# Mutations in a minibinder against a Porphyromonas DUF2023 protein

The target is a DUF2023 domain-containing protein from Porphyromonas.

Target sequence: MGVLSHLTYEYHKKLRSLALYTFHSSLKGEVENWLCSRHIEYILQEVTPVKYNVFFGDGPCLDVIRHIGDDKPLAEYTPEEDFMLGIMLGYDRLEQCRRYQKRVDLSREIETH

Starting minibinder: SLSDVLFVAEFEDSDGNTYELEVRRNSDGTYSVRVTDEDGKEYESSDLSEMVRLFAEILSKAFN

The two are predicted to dock like this:
């Protein structure tokens, strides 16, 4: 819960508009209660039976998440969707460009026929 | 208005050029994505993936 507390602090201080927190499924009830009690909007995503992601933050940012990936796990995101997520999460933009190019290059190398 | 804009990313390169990606939701429920390159030229489409690809490619050229 320390990571969730820190991300929530950053969100309340407007240092971020969207957060992603990954946690063990045993914490699902606690995480939802934490966010609901603070009136923070969120989207839960089951990654595996024992692992969840939660996106939380500003409604507009969550709407973009719903638009690009509300029906699939992060592992199925295209290079473009992954890039968009990275910049929305406030990650280093130059590093996200390098990550994007690497993923595009790998996709071309894997495609045969 | 602010209710139309969902997300904005801005970036500045070492030469002081600025780049922008803006995602909006239109009144009819469709989405518009606008990308602005180093010369201030604007591109707009309703295809988020297409516009994100354009933005990422523009930025990658700026650093290569």

The structures and all effects on binding described here are computed predictions, not measurements.

## S49K, A56V and S60E

With S49K, A56V and S60E in its helix, the design is a better predicted binder. Ser49 only grazes target Glu80, whereas Lys49 lies against Thr78 and Glu80. Val56 keeps alanine's contacts with target Phe83 and Tyr100 and adds Cys97, plausibly filling a hydrophobic gap. Glu60, like serine, stays peripheral. The individual contributions are unresolved, and all three mutations enter the template, the best design so far, on which subsequent variants are built.

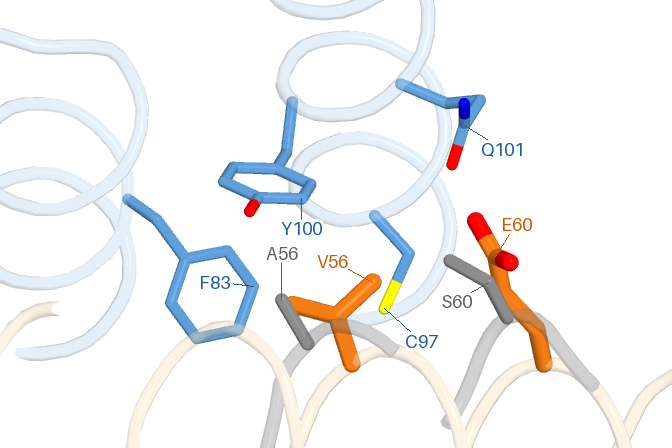
A56V and S60E, with old side chains in gray, new ones in orange, and target Phe83, Cys97, Tyr100 and Gln101 in blue. Throughout, dashed lines are the polar contacts of just the one model drawn; some don't hold up in repeat predictions, and the text doesn't count them.

## F7L and F63E

The modelled interaction gets far weaker with F7L and F63E. In the template, Phe7 on the first strand covers target Met84, Ile87 and Met88, and Phe63 at the helix end meets target Leu94. The variant cannot be placed reliably, but shrinking one hydrophobic group and replacing the other with a charge probably costs packing.

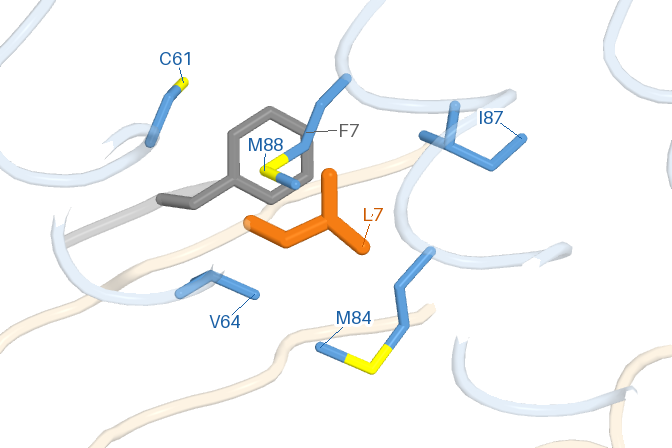
F7L near target Met84, Ile87 and Met88.

## L6I and Y31N

L6I with Y31N makes a much poorer predicted binder, with no dependable binding position. The template's Leu6, on the first strand, rests on target Pro60, Asp63 and Val64, and Tyr31, on the third, against His67. Isoleucine branches closer to the backbone and asparagine has no ring, so either could spoil the fit along this target helix.

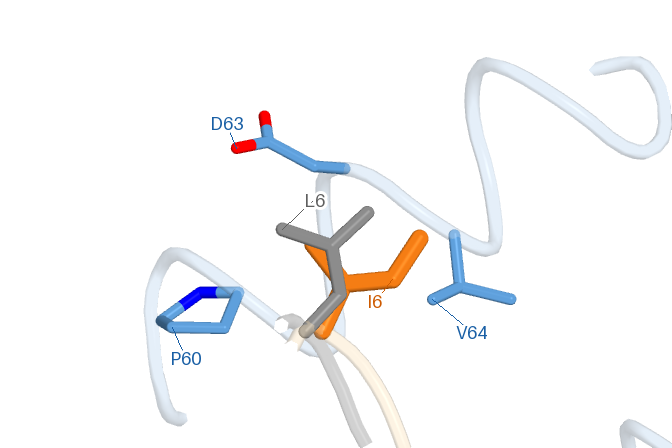
L6I laid onto the template's pose, beside target Pro60, Asp63 and Val64.

## K49F and F63R

Combining K49F and F63R greatly weakens the modelled interaction. The new contacts are uncertain, though both swaps look chemically mismatched. The binder loses a positive charge beside target Thr78 and Glu80 and gains one where its Phe63 meets the target's nonpolar Leu94.

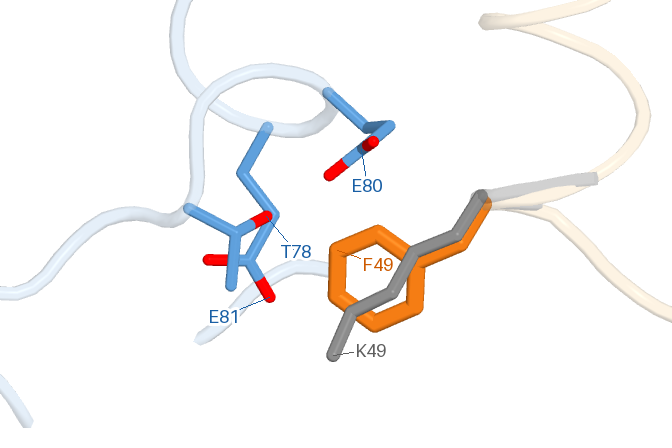
K49F laid onto the template's pose, near target Thr78, Glu80 and Glu81.

## E12R and F63L

The E12R and F63L variant is a far poorer predicted binder. Glu12, on the binder's first strand, has no stable target contact, which casts suspicion on losing the ring against target Leu94. However, the variant gives no trustworthy complex, and the charge reversal could also matter.

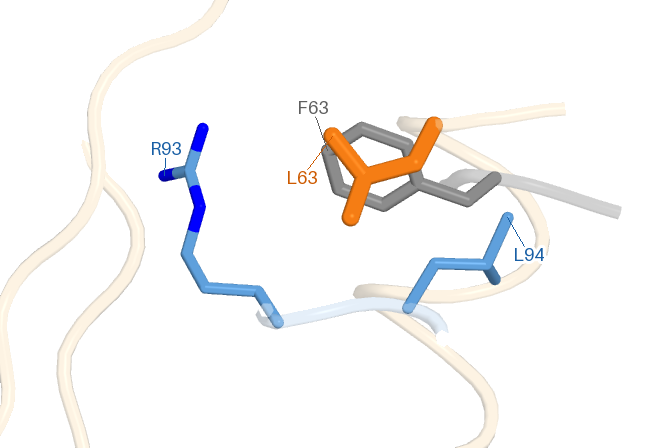
F63L beside target Arg93 and Leu94.

## L6Y and F11Y

L6Y and F11Y, both on the first strand, weaken the modelled interaction. Tyr11 keeps phenylalanine's contact with target Arg93, but Tyr6 only brushes Val64, suggesting that it fits leucine's site poorly. The binder shifts, losing the salt bridge from its Arg25 to target Asp63 and the contacts of its Leu21 and Val52 with Met84. Its Arg53 reaches target Tyr100 but also nears the like-charged Arg108.

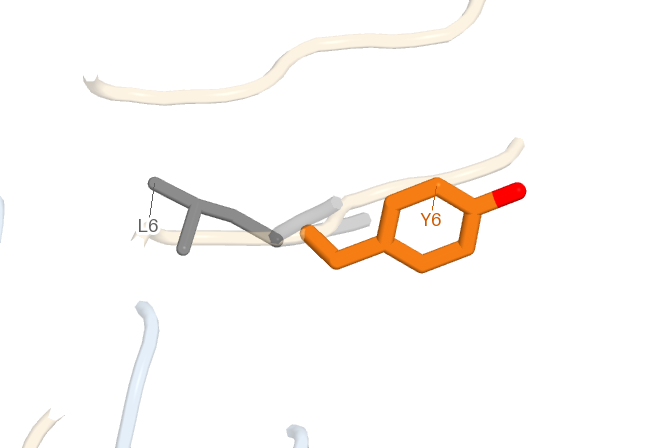
L6Y with the old binder laid onto the new pose, and no target residue close enough to draw.

## R25K and F63I

A poorer predicted binder results from R25K and F63I. Arg25, on the second strand, forms a salt bridge with target Asp63, while Lys25 holds no lasting contact, perhaps because lysine is shorter and offers fewer hydrogen bonds. Ile63 still meets target Leu94. The missing bridge is the clearest change, though the smaller side chain at binder position 63 may contribute.

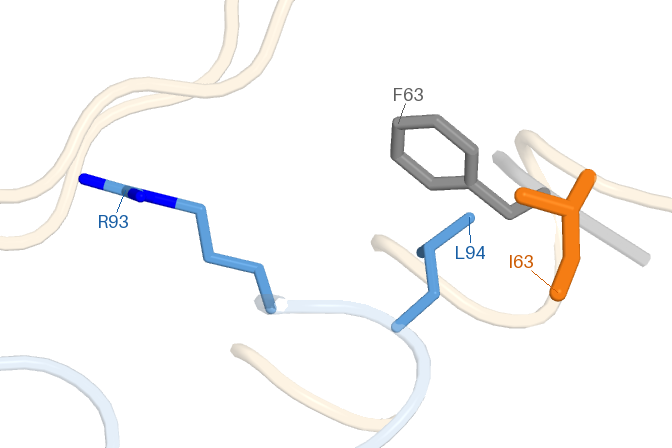
F63I next to target Arg93 and Leu94.

## F11Y and F63R

With F11Y and F63R, the modelled interaction becomes much weaker and the binder's placement is uncertain. The original phenylalanines contact target Arg93 and Leu94, respectively. Arginine at binder position 63 would bring positive charge to a hydrophobic spot near target Arg93 and Arg98, a plausible penalty that cannot be separated from the new hydroxyl at position 11.

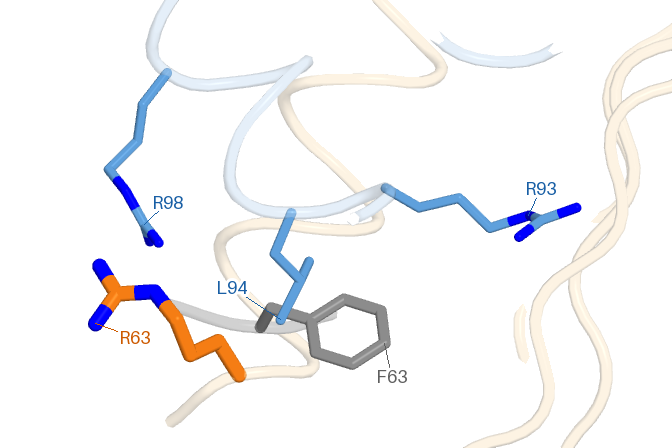
F63R with target Arg93, Leu94 and Arg98.

## L6M, Y31L and R53H

Together, L6M, Y31L and R53H give a poorer predicted binder. Met6 leaves leucine's site for target His67, which Leu31 hardly reaches, and His53 lacks arginine's salt bridge to target Glu80. The binder moves, also losing its bridge to Asp63 and some packing against Met84. New contacts, including a hydrogen bond from binder Glu60 to target Gln101, apparently do not compensate.

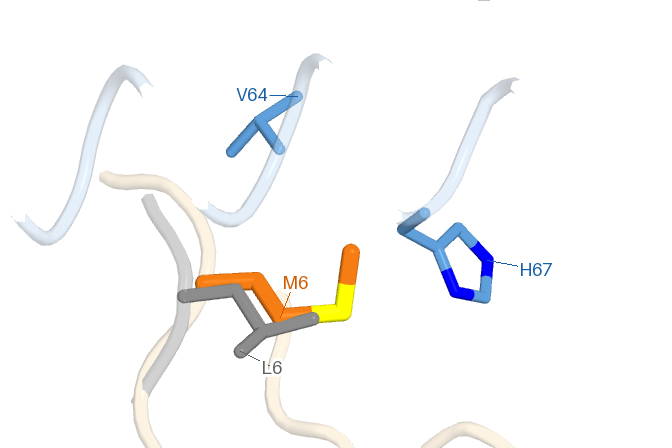
L6M near target Val64 and His67, with the old binder laid onto the new pose.

## R53Y and V56A

The modelled interaction weakens sharply with R53Y and V56A, and no reliable arrangement emerges. Tyrosine cannot reproduce the salt bridge from binder Arg53 to target Glu80, and alanine offers less surface than valine to target Phe83, Cys97 and Tyr100. The binder's helix probably loses both charge pairing and packing.

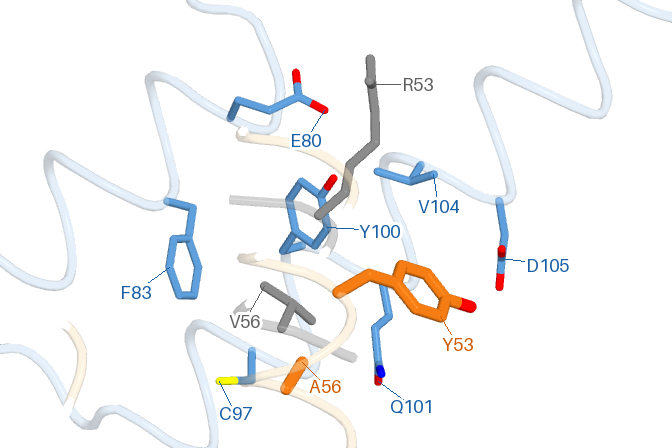
V56A and R53Y facing target Glu80, Phe83, Cys97 and Tyr100.

## L2R and K49M

L2R plus K49M yields a far poorer predicted binder whose contacts cannot be assigned. Binder Leu2 lies in a loop with no consistent target contact, while Lys49 meets target Thr78 and Glu80. Methionine keeps much of lysine's length without its charge, which may matter on this acidic surface, although an effect of L2R cannot be excluded.

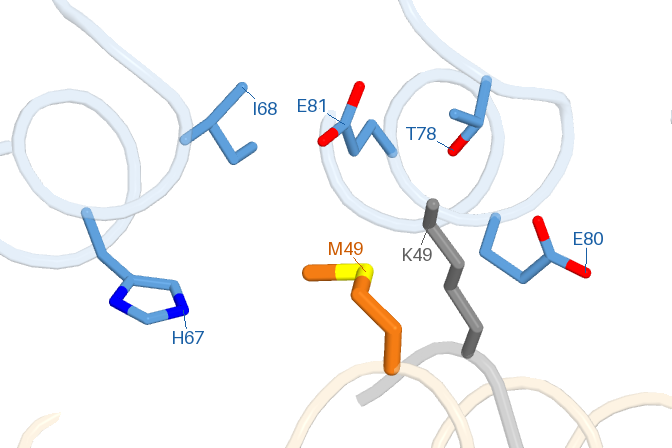
K49M near target Thr78, Glu80 and Glu81.

## V23I and L48W

V23I and L48W make the modelled interaction much stronger. On the second strand, Val23 scarcely reaches target Val64 and Met84, but Ile23 sits against both and against Met88. In the helix, Leu48 contacts target Ile68 and Met84, whereas Trp48 spans Glu80, Glu81 and Met84. Binder Tyr31 also gains a hydrogen bond to the backbone of target Asp63, and binder Phe7 trades Met84 for Cys61.

The larger hydrophobic side chains probably fill space left open around target Met84. Both mutations join the template, without either being shown to suffice alone.

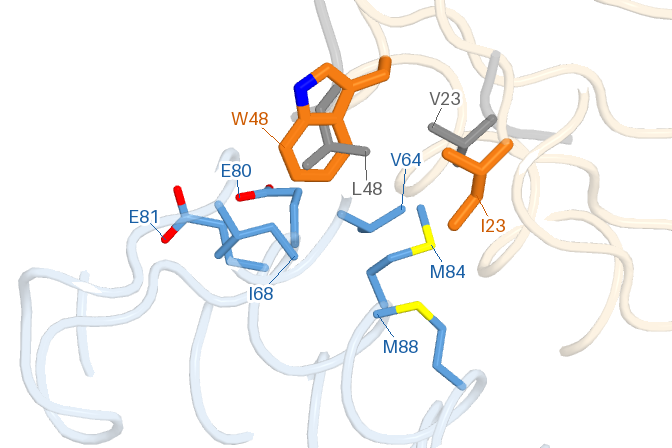
L48W and V23I with target Val64, Glu80, Glu81, Met84 and Met88.

## L6F and K49T

Against the updated template, L6F with K49T is a much poorer predicted binder and has no settled placement. Binder Lys49 now forms a salt bridge with target Glu81, which short, neutral threonine cannot supply. Phenylalanine may also fit less well than Leu6 against target Pro60 and Val64.

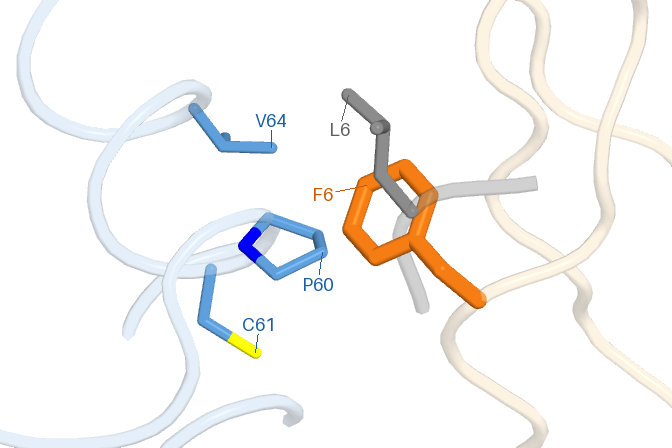
L6F beside target Pro60, Cys61 and Val64.

## E20Q, W48L and V52I

Introducing E20Q, W48L and V52I leaves the modelled interaction far weaker. In place of tryptophan's broad contact, Leu48 just skims target Met84, and neighbouring binder Lys49 loses its bridge to Glu81. Ile52 keeps valine's contacts with target Glu80 and Phe83 and adds Tyr100, while binder position 20 stays disengaged. Losing the tryptophan is the likeliest cause, though it is not tested alone.

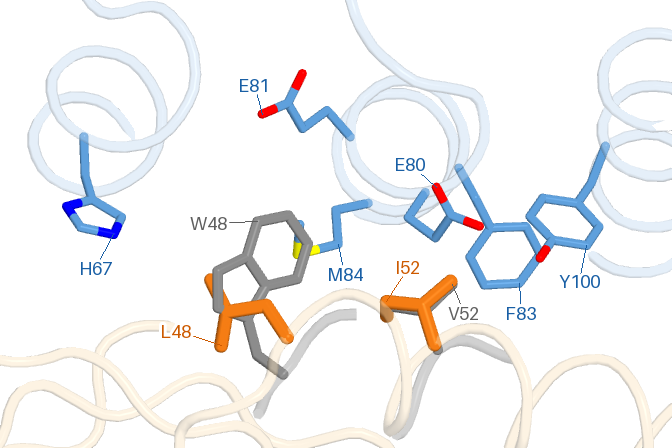
V52I and W48L with target Glu80, Glu81, Phe83, Met84 and Tyr100.

## I23L, K49D and R53F

The variant carrying I23L, K49D and R53F is a far poorer predicted binder. Its geometry is unresolved, but it removes the binder's positive partners for target Glu80 and Glu81 and substitutes an aspartate that would probably repel them. Leucine could also alter the fit that Ile23 has with target Val64, Met84 and Met88.

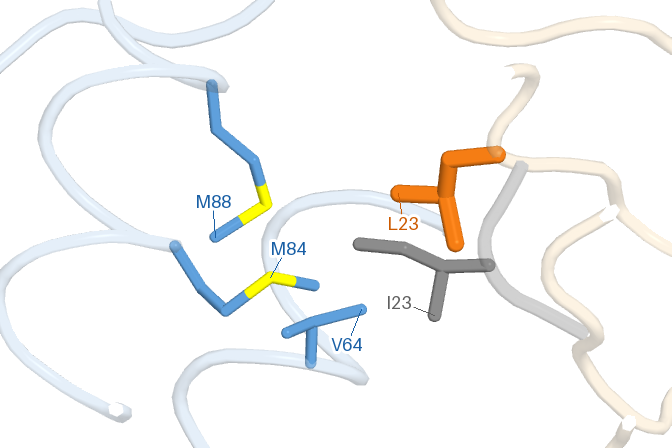
I23L among target Val64, Met84 and Met88.

## L6F and F63Y

L6F and F63Y weaken the modelled interaction by a wide margin. Local contacts do not explain this: Phe6 retains target Pro60 and Val64 and adds Cys61, while Tyr63 leaves Arg93 but keeps Leu94 and hydrogen-bonds to Arg98. The cost may be indirect, since binder Phe11 loses target Ile87 and Arg93, and binder Phe7 exchanges Cys61 for Ser17.

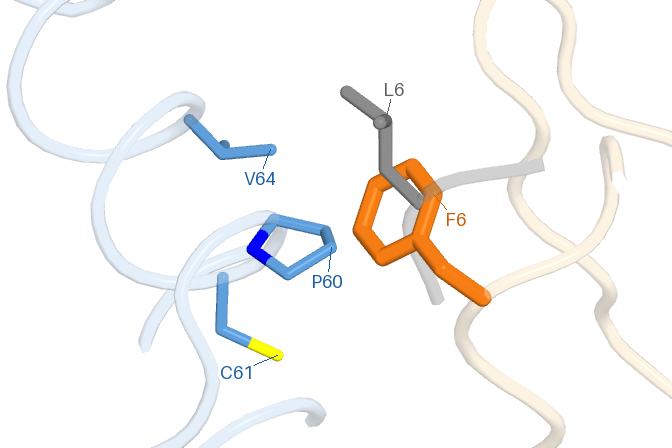
L6F with target Pro60, Cys61 and Val64.

## F11E and S46T

F11E and S46T produce a better predicted binder. Phe11 lies against target Ile87 and Arg93, whereas Glu11 gives up Ile87 but stays against Arg93 and forms a salt bridge with it. Binder loop position 46 has no persistent contact before or after, so the charge pair is the more likely source of the gain.

Elsewhere, binder Val33 reaches target Met84, binder Trp48 trades Glu80 for His67 and Ile68, and binder Tyr31 loses its hydrogen bond to the target backbone. Both mutations are carried into the template.

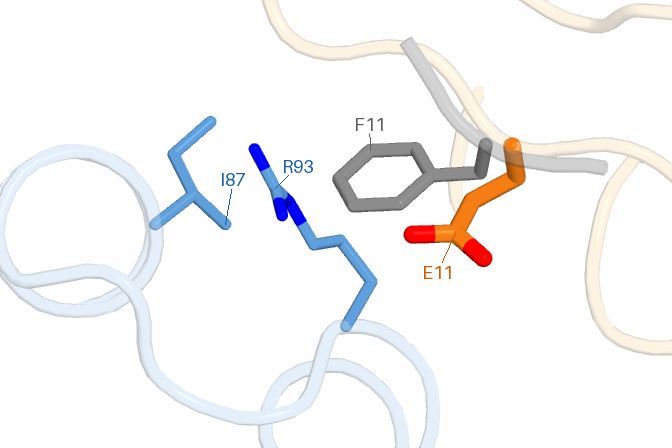
F11E beside target Ile87 and Arg93.

## V52Y and V56I

The modelled interaction is far weaker with V52Y and V56I. In the template, both helix valines already contact target Phe83 and Tyr100, with Val52 also meeting Glu80 and Met84, and Val56 meeting Cys97 and Gln101. Larger side chains may overcrowd this surface, although the variant's complex is too uncertain to show a clash.

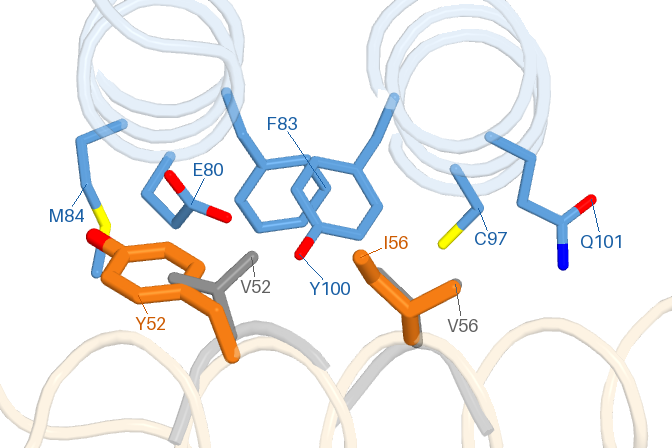
V52Y and V56I laid onto the template's pose, near target Phe83, Met84, Cys97 and Tyr100.

## W48L, V56A and E60L

W48L, V56A and E60L give a much poorer predicted binder. Leu48 keeps target Met84 but loses tryptophan's contacts with His67 and Ile68. Ala56 keeps target Phe83 and Tyr100 but loses Cys97 and Gln101. Leu60 engages Cys97 more fully than glutamate does, yet this seems too little to replace the lost packing.

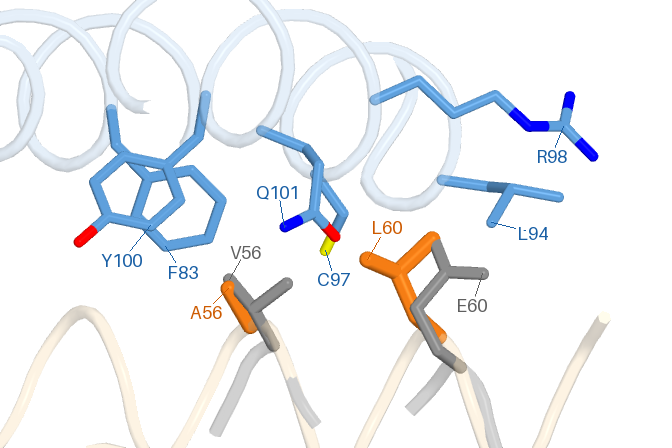
V56A and E60L with target Phe83, Cys97, Tyr100 and Gln101.

## The final design and what the predictions favor

The best design overall is the F11E and S46T variant, which also carries V23I, L48W, S49K, A56V and S60E. It is a far better predicted binder than the start, with a confidently modelled interface.

Final sequence: SLSDVLFVAEEEDSDGNTYELEIRRNSDGTYSVRVTDEDGKEYESTDWKEMVRLFVEILEKAFN

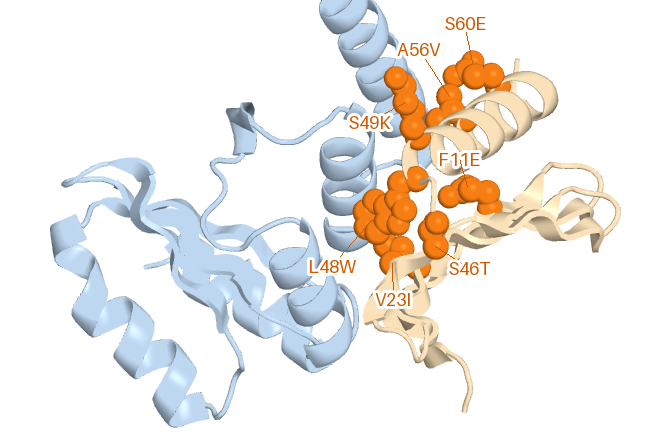
The final complex, with the target in pale blue, the binder in pale orange and side chains that differ from the start as orange spheres.

The predictions favor a closely fitted hydrophobic face against the target's helices. On the binder's strands, Leu6, Phe7, Leu21, Ile23 and Val33 cover the patch around target Val64, Met84, Ile87 and Met88. Binder Tyr31 and Trp48 present aromatic rings to target His67, with Trp48 extending to Ile68 and Met84. Along the binder's helix, Val52, Phe55, Val56 and Leu59 cover the region of target Phe83, Cys97 and Tyr100, and Phe63 meets target Leu94.

Around this core they favor complementary charges: binder Glu11 for target Arg93, Arg25 for Asp63, and Lys49 near Glu80. Binder Arg53 pairs with Glu80 in earlier templates, although it is not among the final interface contacts.

They disfavor shrinking binder Trp48 or Val56, enlarging Val52 and Val56 together, and removing positive charge at position 49 or 53. Every variant replacing binder Leu6, Tyr31 or Phe63 is also a poorer predicted binder, even with conservative swaps at positions 6 and 63. Because mutations always come in combination, each of these preferences remains an inference.